# Antibody mutations at the surface of arsenate reductase

The target is arsenate reductase (glutaredoxin): MIQIYHNSRCGKSRECLAFLEDSGKEYEVVKYLENVPTFEELKSIIEKLGIKPIELVRQKEKVWIENFKNQTMSDDLIIQTMLNNPILIERPIVINGKKAVIARPLENAATII

The starting Fv, numbered sequentially along each chain, is: VH: EVKLVESGGGLVKLGGSLKLSCAASGFTFSKEMMSWVRQTPEKRLELVAAISKDGSKAYYPDTVKGLFTISRDNAKNTLYLQMSRLKSEDTALYYCTRAVYNSKYDLILAYWGQGTSVTVSS VL: DIVLTQSTSSLSASLGDRVTITCRASQDIDDSLSWYQQRPDGTVKLLIYYEDDLASGVPSRFSGSGSGTDYSLTITNLEQEDIATYFCQQDVEPPDVTFGGGTKLEIK

Predicted starting complex, target first:
């Protein structure tokens, strides 16, 4: 039931995974860089997060700065851009049923699990 | 207050052996990963060993694998580094470090001792 | 395998200045970067972890930034106690870690 969108190379993502392991609750790891979500899946996650798509984008990434910064983009185009460039997706994301958080800070994850 | 105090450094001949110790206090030693970091005379920092909280797993970079052995005695709150077949490039200041800050998957060095000096001479 | 390059080995600045120390990785390290301060007496302190998180007890005039391969440490309102050598460290695939070569900060 609980899912974590995880990048093992990211320290905050590893911190969140350790928290879930220590909780004793069942969870599934989604390696979103290898298994990119569908448009519908990512849009649903953003709706659960209660944010605008641009708020999920890692805007400090070189690929964003060089190719997409300073463009006017619809929400759907922003979502598709993250799907085409999954490194742009902020992590970790914890999903529990109808609830989702970006675990930055980690304490956000505790509120929904 | 977290405190890490290294000892056992000194002058040792090429090919010799030396065992370093680190006395830990101010935290639950048996719940923390520990490591040894050395600083060469050129001021470069290098991890030389890390050990799991229960002592069951150890990590070594290739430069010292088979030559150094990290161990711990959780009853005595003490970390060890056994060094063998010492070479001139092992001359360094050796720091005891607590290797985990916020996650068991991290190697973030939250606390450092003062270091103990090892000089390998010919 | 991952080389961290601190291109500036020594930096001089005045009290009250803003300084920036850089660290470049040979490959993307996904924000898994820490900064350490080594004082002249050899004591070492963690300043920043996870690229931009401030360690406990570290003044807010220290901050981290960057992503991918390019990272920096910024110190504002430089104080005498900030005389030190600053090292970056990556742990993108623990337990494999490497350190940058250090940047020595002097107050003129």
């Amino acid at each position: 039931m609980i899912q974590i969108y995880h990048n093992s190379r990211c320290g905050k993502s590893r911190e969140c995974l350790a928290f879930l392991e220590d909780s004793g609750k069942e969870y599934e790891v989604v390696k979103y860089l290898e298994n990119v979500p569908t448009f519908e899946e990512l849009k649903s996650i953003i709706e659960k997060l209660g944010i605008k798509p641009i708020e999920l984008v890692r805007q400090k990434e070189k690929v964003w700065i060089e190719n997409f910064k300073n463009q006017t983009m619809s929400d759907d185009l922003i979502i598709q851009t993250m799907l085409n460039n999954p490194i742009l997706i902020e992590r970790p994301i914890v999903i529990n049923g109808k609830k989702a958080v970006i675990a930055r800070p980690l304490e956000n994850a505790a509120t929904i699990i | 207050e977290v405190k890490l105090v290294e000892s056992g450094g000194g002058l040792v001949k090429l090919g010799g052996s030396l065992k370093l110790s680190c006395a830990a206090s101010g935290f639950t030693f048996s719940k923390e990963m520990m490591s040894w970091v050395r600083q060469t005379p050129e001021k470069r920092l290098e991890l030389v060993a890390a050990i799991s909280k229960d002592g069951s797993k150890a990590y070594y970079p290739d430069t010292v694998k088979g030559l150094f052995t990290i161990s711990r005695d959780n009853a005595k709150n003490t970390l060890y580094l056994q060094m063998s077949r010492l070479k001139s490039e092992d001359t360094a200041l050796y720091y005891c470090t607590r290797a985990v800050y916020n996650s068991k998957y991290d190697l973030i060095l939250a606390y450092w001792g003062q270091g103990t000096s090892v000089t390998v001479s010919s | 395998d991952i080389v961290l390059t601190q291109s500036t080995s020594s930096l001089s600045a005045s009290l009250g200045d803003r300084v920036t120390i850089t660290c470049r990785a040979s490959q993307d390290i996904d924000d898994s970067l820490s900064w350490y301060q080594q004082r002249p007496d050899g004591t070492v302190k963690l300043l920043i972890y996870y690229e931009d998180d401030l360690a406990s007890g570290v003044p807010s005039r220290f901050s981290g930034s960057g992503s991918g391969t390019d990272y920096s440490l910024t110190i504002t309102n430089l104080e005498q106690e900030d005389i030190a050598t600053y090292f970056c460290q990556q742990d993108v695939e623990p337990p494999d870690v490497t350190f940058g070569g250090g940047t020595k900060l002097e107050i003129k």

Every structure and outcome here reflects a computational prediction, and none comes from the bench.

## The VL loops around the target's Arg9 and Arg91

Trial 1 makes VL V92H in CDR-L3, where the valine rests against the target's Arg9 and has a backbone hydrogen bond to Arg14. Under V92H, the interface is predicted to become much weaker. The variant has no reliable docked position, so its contacts cannot be read. Perhaps the larger, polar imidazole does not fit where a compact aliphatic group does.

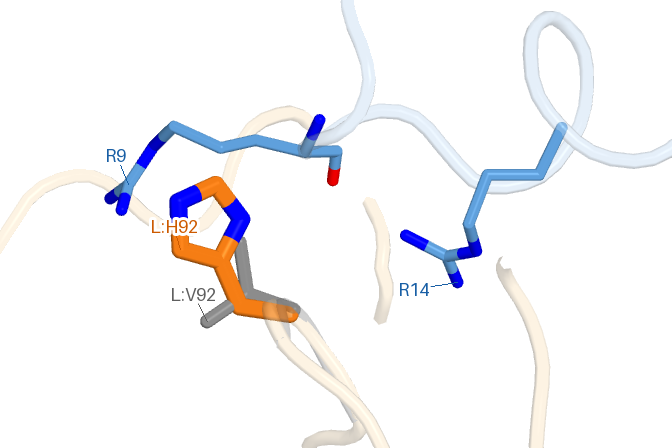
VL V92H, overlaid on the earlier design's pose, with the old side chain in gray, the new one in orange and the target's Arg9 and Arg14 in blue. Only one of the repeated predictions is pictured each time, with dashes for its possible hydrogen bonds; the text counts only contacts that most of the models share.

Trial 2 makes VL D30N in CDR-L1. The aspartate lies against the target's Arg9, forms a salt bridge with it and has a backbone hydrogen bond to Arg91. The binder with D30N is expected to bind far less avidly than the current lead, still the starting design. No convincing complex emerges. An amide cannot keep the salt bridge, but without a structure we cannot say that charge is the cause.

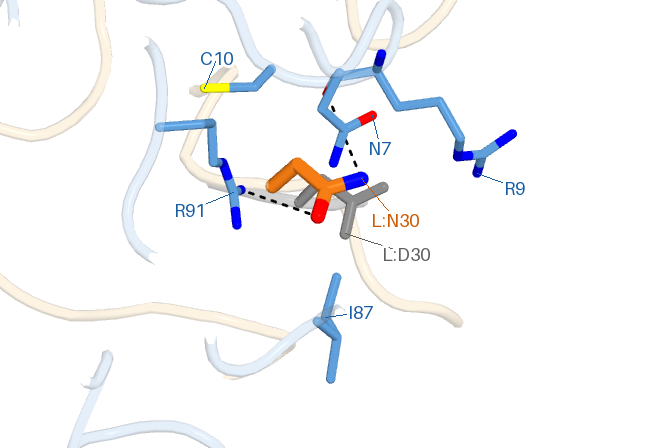
VL D30N beside the target's Asn7, Arg9, Cys10 and Arg91.

Trial 3 makes VL D30S, replacing the same aspartate beside the target's Arg9 and Arg91. In predicted binding, the D30S variant is greatly improved, and it becomes the current lead. Serine keeps the backbone bond to the target's Arg91, nestles against Arg9 and Cys10, and hydrogen-bonds to Asn7. The target's Arg9 gains a hydrogen bond with VL Gln27 and a salt bridge with VL Asp28, which no longer sits near the like charge of the target's Glu61. A small hydroxyl side chain probably lets the whole loop settle more comfortably.

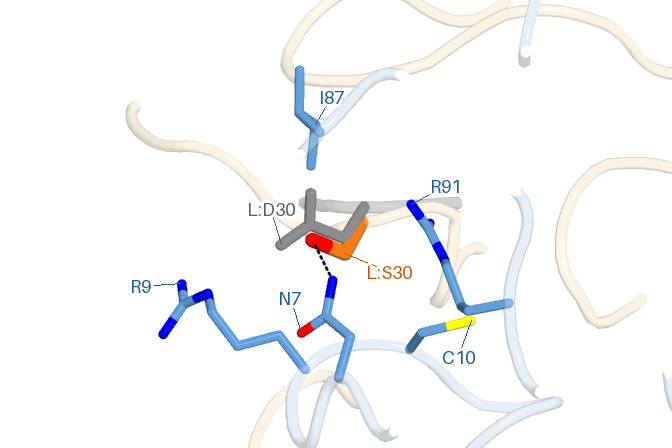
VL D30S among the target's Asn7, Arg9, Cys10 and Arg91.

Trial 4 makes VL V92L, lengthening the side chain that meets the target's Arg9 while its backbone bonds to Arg14. V92L sharply weakens computed binding. The Fv cannot be placed with confidence. Since leucine is hydrophobic too and fails as histidine does, the likely requirement is valine's size or shape.

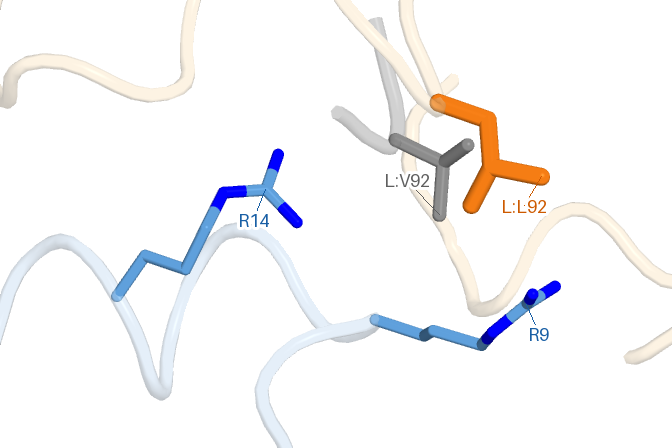
VL V92L with the target's Arg9 and Arg14.

Trial 5 makes VL S30E, replacing the serine that touches the target's Asn7, Arg9, Cys10 and Arg91. With this mutation, the modelled interface becomes much weaker. Glutamate keeps the bond to the target's Asn7 and forms salt bridges with Arg9 and Arg91, but loses Cys10. VL Gln27 and VL Asp28 give up their new interactions with Arg9, and VH Lys104 loses its salt bridge to the target's Glu21. VL Asp28 and VL Asp53 also end up near the target's Glu61 and Glu15, respectively. The longer side chain seems to gain its ion pairs by unsettling the rest of the interface.

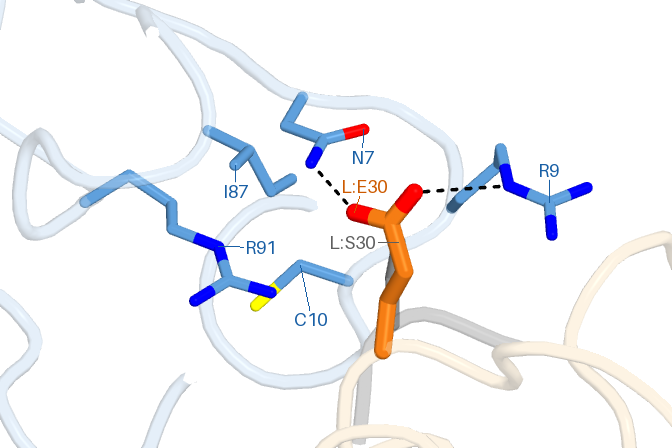
VL S30E beside the target's Asn7, Arg9, Cys10 and Arg91.

Trial 6 makes VL S30T, adding a methyl group to the serine that hydrogen-bonds to the target's Asn7. This binder is predicted to hold the target far less avidly than the current lead. Threonine still lies against the target's Arg9 and Cys10, but bonds to the Arg9 backbone in place of Asn7 and Arg91. VL Asp28 loses its salt bridge, and the same like-charge approaches appear as with glutamate. The site apparently has little room for a branch.

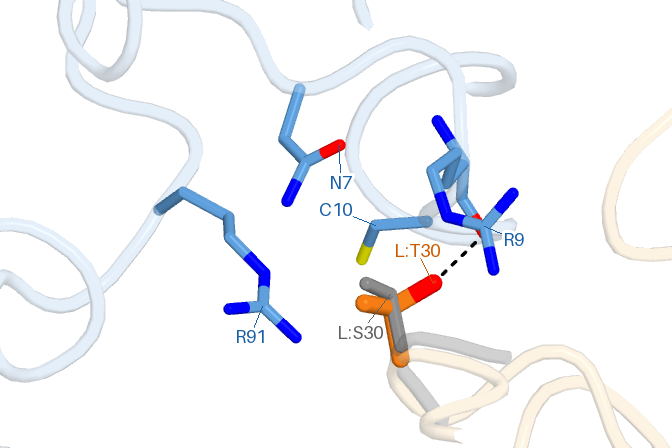
VL S30T with the target's Asn7, Arg9, Cys10 and Arg91.

Trial 7 makes VL D31Y, at an aspartate that forms salt bridges with the target's Arg58 and Arg91. As for computed binding, the D31Y variant is severely impaired. It yields no dependable pose. Removing the acid from this basic patch and inserting a bulky ring could both contribute.

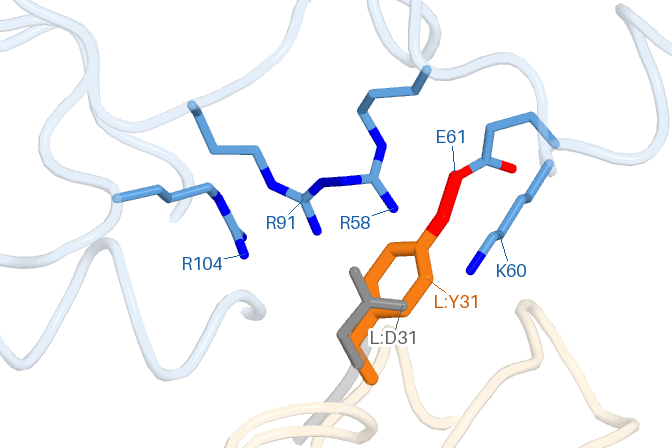
VL D31Y near the target's Arg58, Lys60, Glu61 and Arg91.

## The loops facing the target's Gly11 to Asp22 helix

Trial 8 makes VH D106N in CDR-H3, where the aspartate forms a salt bridge with the target's Arg14. D106N improves predicted binding and joins VL D30S in the current lead. Asparagine holds the same arginine through a hydrogen bond. The target's Glu15 is nearby and VL Asp91 already pairs with the arginine, so a neutral amide may suit this spot better than another acid.

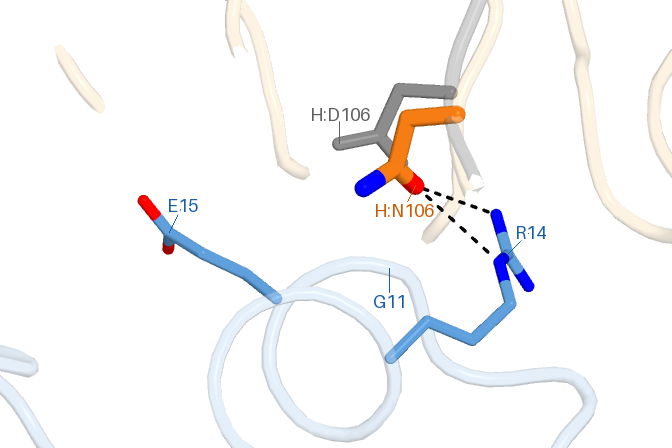
VH D106N with the target's Gly11, Arg14 and Glu15.

Trial 9 combines VL Y50E and VL D91L. The CDR-L2 tyrosine covers the target's Gly11, Lys12 and Glu15, while the CDR-L3 aspartate holds Arg14 by a salt bridge and a backbone hydrogen bond. Under this pair, the interface is expected to become much weaker. VL Glu50 still touches the target's Gly11 and Lys12 and adds a backbone bond to the lysine, but brings its charge close to Glu15. VL Leu91 keeps only the backbone bond. Repulsion and the missing salt bridge are both plausible costs, and this trial cannot separate them.

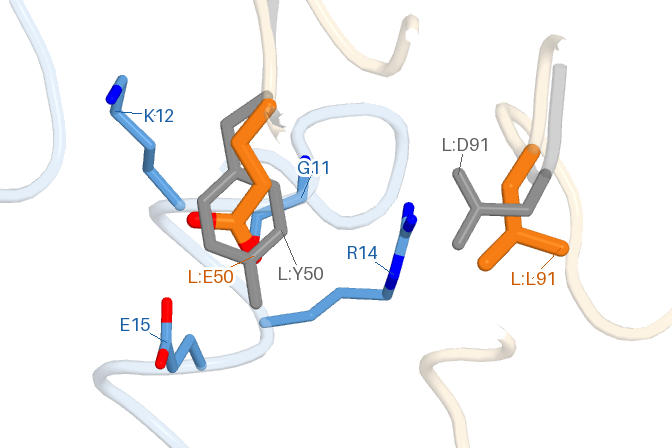
VL Y50E and VL D91L with the target's Gly11, Lys12, Arg14 and Glu15.

Trial 10 combines VH N102S and VL P94I. The CDR-H3 asparagine only grazes the target's Ala18, and the CDR-L3 proline leans on Arg14. The double mutant is predicted to bind more avidly than the current lead, and both mutations are carried forward. Neither new residue makes a lasting target contact. VH Asn106 moves its hydrogen bond from the target's Arg14 to the Gly11 backbone, and VL Tyr50 gains one to the target's Glu15, while VL Asp28 and VL Glu93 lose their salt bridges to the target's Arg9. The benefit may come indirectly from how the loops sit, and neither mutation can be credited alone.

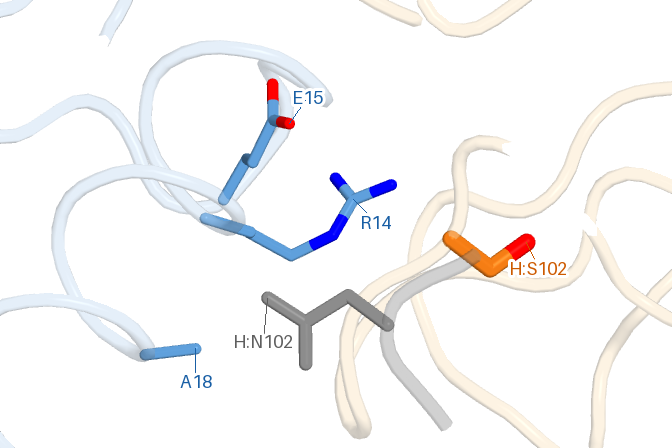
VH N102S near the target's Arg14, Glu15 and Ala18.

Trial 11 makes VH S103T, at a CDR-H3 serine that just brushes the target's Arg14, Glu15 and Ala18. In modelled binding, the S103T variant is essentially unchanged, so serine stays. Threonine rests on the target's Ala18, and VH Asn106 lies against and hydrogen-bonds to the target's Arg14, but VL Tyr50 loses its bond to Glu15. These gains and losses may cancel.

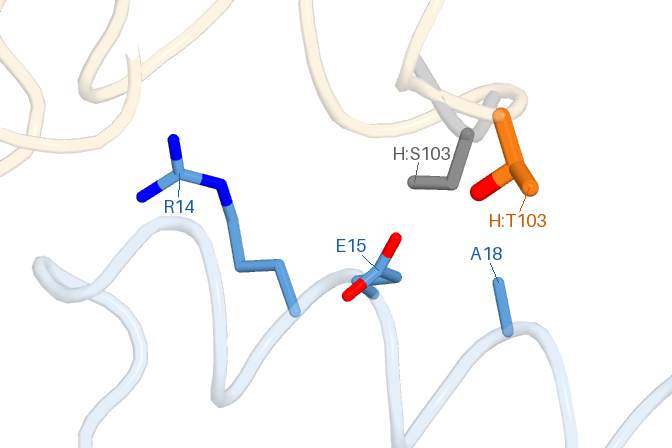
VH S103T with the target's Arg14, Glu15 and Ala18.

Trial 12 combines VL D28S and VL D91N. VL Asp28 has a backbone hydrogen bond to the target's Arg9, and VL Asp91 has both a backbone bond and a salt bridge to the target's Arg14. Together the mutations greatly weaken predicted binding. Both backbone bonds survive, but the salt bridge goes. VH Asn106 regains its bond to the target's Arg14, while VL Ser30 loses its bond to the target's Asn7 and VL Ser67 comes off the target's Glu61. Both variants lacking VL Asp91 fare badly, which suggests its charge matters, although each carries a second mutation.

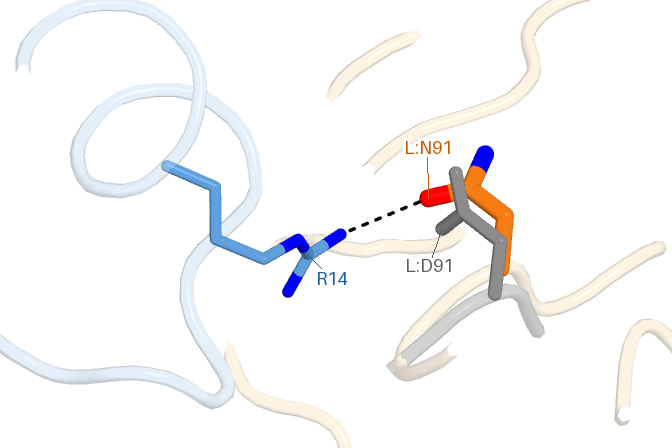
VL D91N beside the target's Arg14.

Trial 13 combines VH N106V and VL Y50A. The asparagine bonds to the target's Gly11 backbone, and the tyrosine spans Gly11, Lys12 and Glu15, hydrogen-bonding to the last. With both replaced, the computed interface becomes far weaker. No trustworthy binding arrangement is found. Valine has no side-chain hydrogen bonding and alanine cannot fill the space of a ring, so either could loosen the hold on the start of the helix.

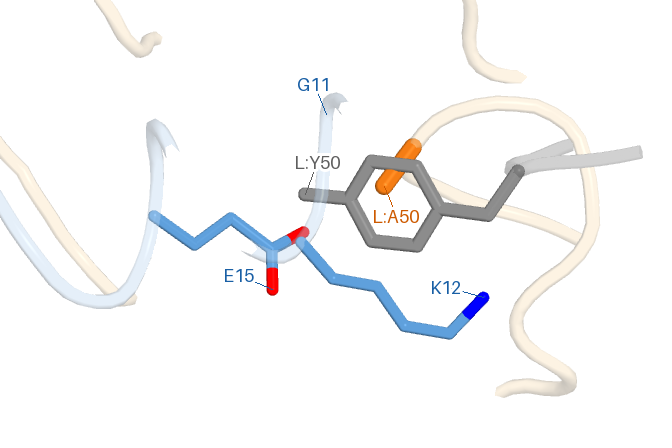
VL Y50A with the target's Gly11, Lys12 and Glu15.

## CDR-L2 and CDR-H3 beside the target's Lys12 and Ala18

Trial 14 makes VL D53E, at an aspartate that forms a salt bridge with the target's Lys12. The binder with D53E is expected to bind about as avidly as the current lead, which is retained. Glutamate preserves the bridge and adds packing against the lysine, while VH Lys104 comes to rest on the target's Ala18. A flexible lysine can presumably reach an acid of either length.

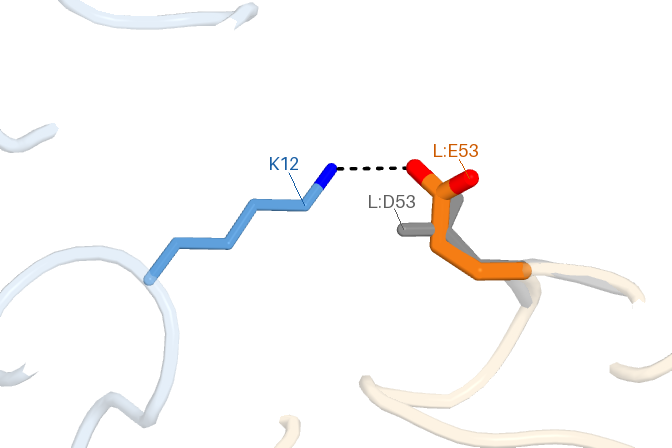
VL D53E beside the target's Lys12.

Trial 15 makes VH S103Q, returning to the serine that skims the target's Arg14, Glu15 and Ala18. Predicted binding is about the same for this variant, and it is not kept. Glutamine only grazes the target's Ala18. VH Asn106 settles against the target's Arg14 and VL Asp28 recovers its salt bridge to the target's Arg9, apparently to little net effect.

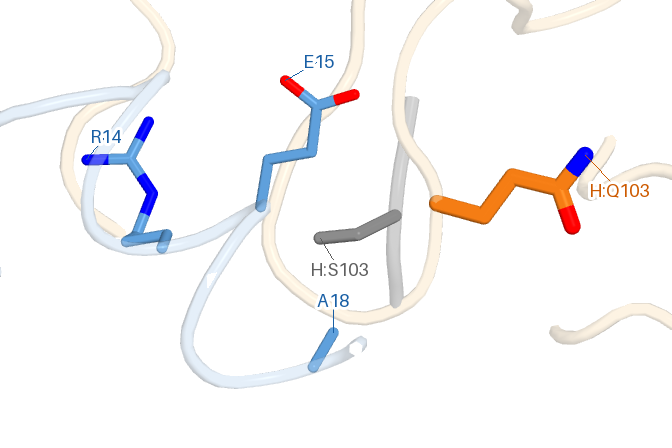
VH S103Q near the target's Arg14, Glu15 and Ala18.

Trial 16 makes VH S103N, putting a shorter amide in place of that same lightly touching serine. S103N has no appreciable effect on computed binding, and the current lead stands. Asparagine sits against the target's Ala18. With threonine, glutamine and asparagine all tolerated, this position probably lies at the rim and contributes little.

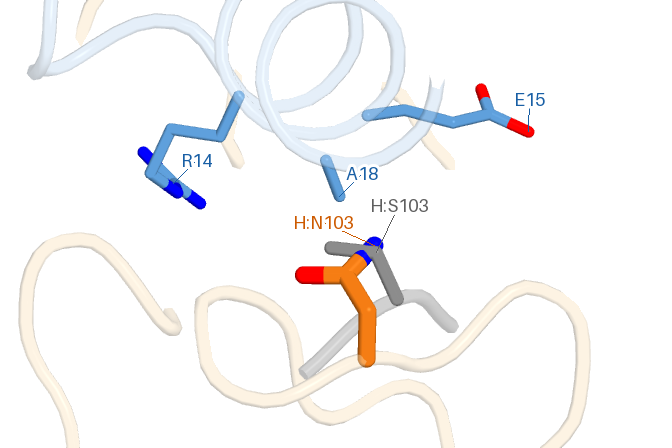
VH S103N with the target's Arg14, Glu15 and Ala18.

## The interface as a whole

The best design overall is that of trial 10, carrying VL D30S, VL P94I, VH N102S and VH D106N: VH: EVKLVESGGGLVKLGGSLKLSCAASGFTFSKEMMSWVRQTPEKRLELVAAISKDGSKAYYPDTVKGLFTISRDNAKNTLYLQMSRLKSEDTALYYCTRAVYSSKYNLILAYWGQGTSVTVSS VL: DIVLTQSTSSLSASLGDRVTITCRASQDISDSLSWYQQRPDGTVKLLIYYEDDLASGVPSRFSGSGSGTDYSLTITNLEQEDIATYFCQQDVEIPDVTFGGGTKLEIK

It is predicted to bind far better than the starting Fv, and its interface is modelled with confidence.

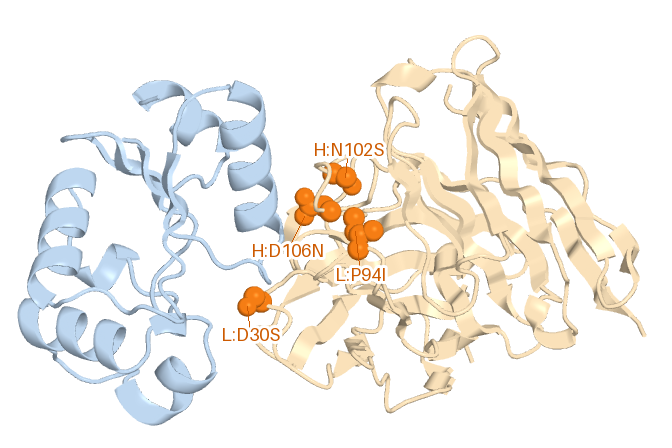
The final complex, with the target in pale blue, the binder in pale orange and the side chains that differ from the start as orange spheres.

Against the target's Asn7 to Cys10 loop, the predictions favor compact side chains. Serine at VL 30 does much better than aspartate, asparagine, glutamate or threonine, and valine at VL 92 much better than histidine or leucine. They also favor acids facing particular basic residues: VL Asp31 for the target's Arg58, Lys60 and Arg91, either acid at VL 53 for the target's Lys12, and probably VL Asp91 for the target's Arg14.

Along the helix, the modelled interface rests on aromatic rings. VL Tyr50 covers the target's Gly11, Lys12 and Glu15, though it is only ever replaced alongside another mutation. VH Tyr105 covers the target's Arg14, Leu17, Ala18 and Glu21, and VH Lys104 pairs with the target's Glu21 and Asp22, but neither position is tested. Asparagine is preferred to aspartate at VH 106, VH Ser102 and VL Ile94 are favored as a pair, and VH 103 accepts several polar residues.

The predictions argue against added bulk at VL 30 or VL 92, tyrosine at VL 31 and, more tentatively, an acid near the target's Glu15. Extra salt bridges are a poor guide here, since close fit appears to matter more than pairing every arginine on the target.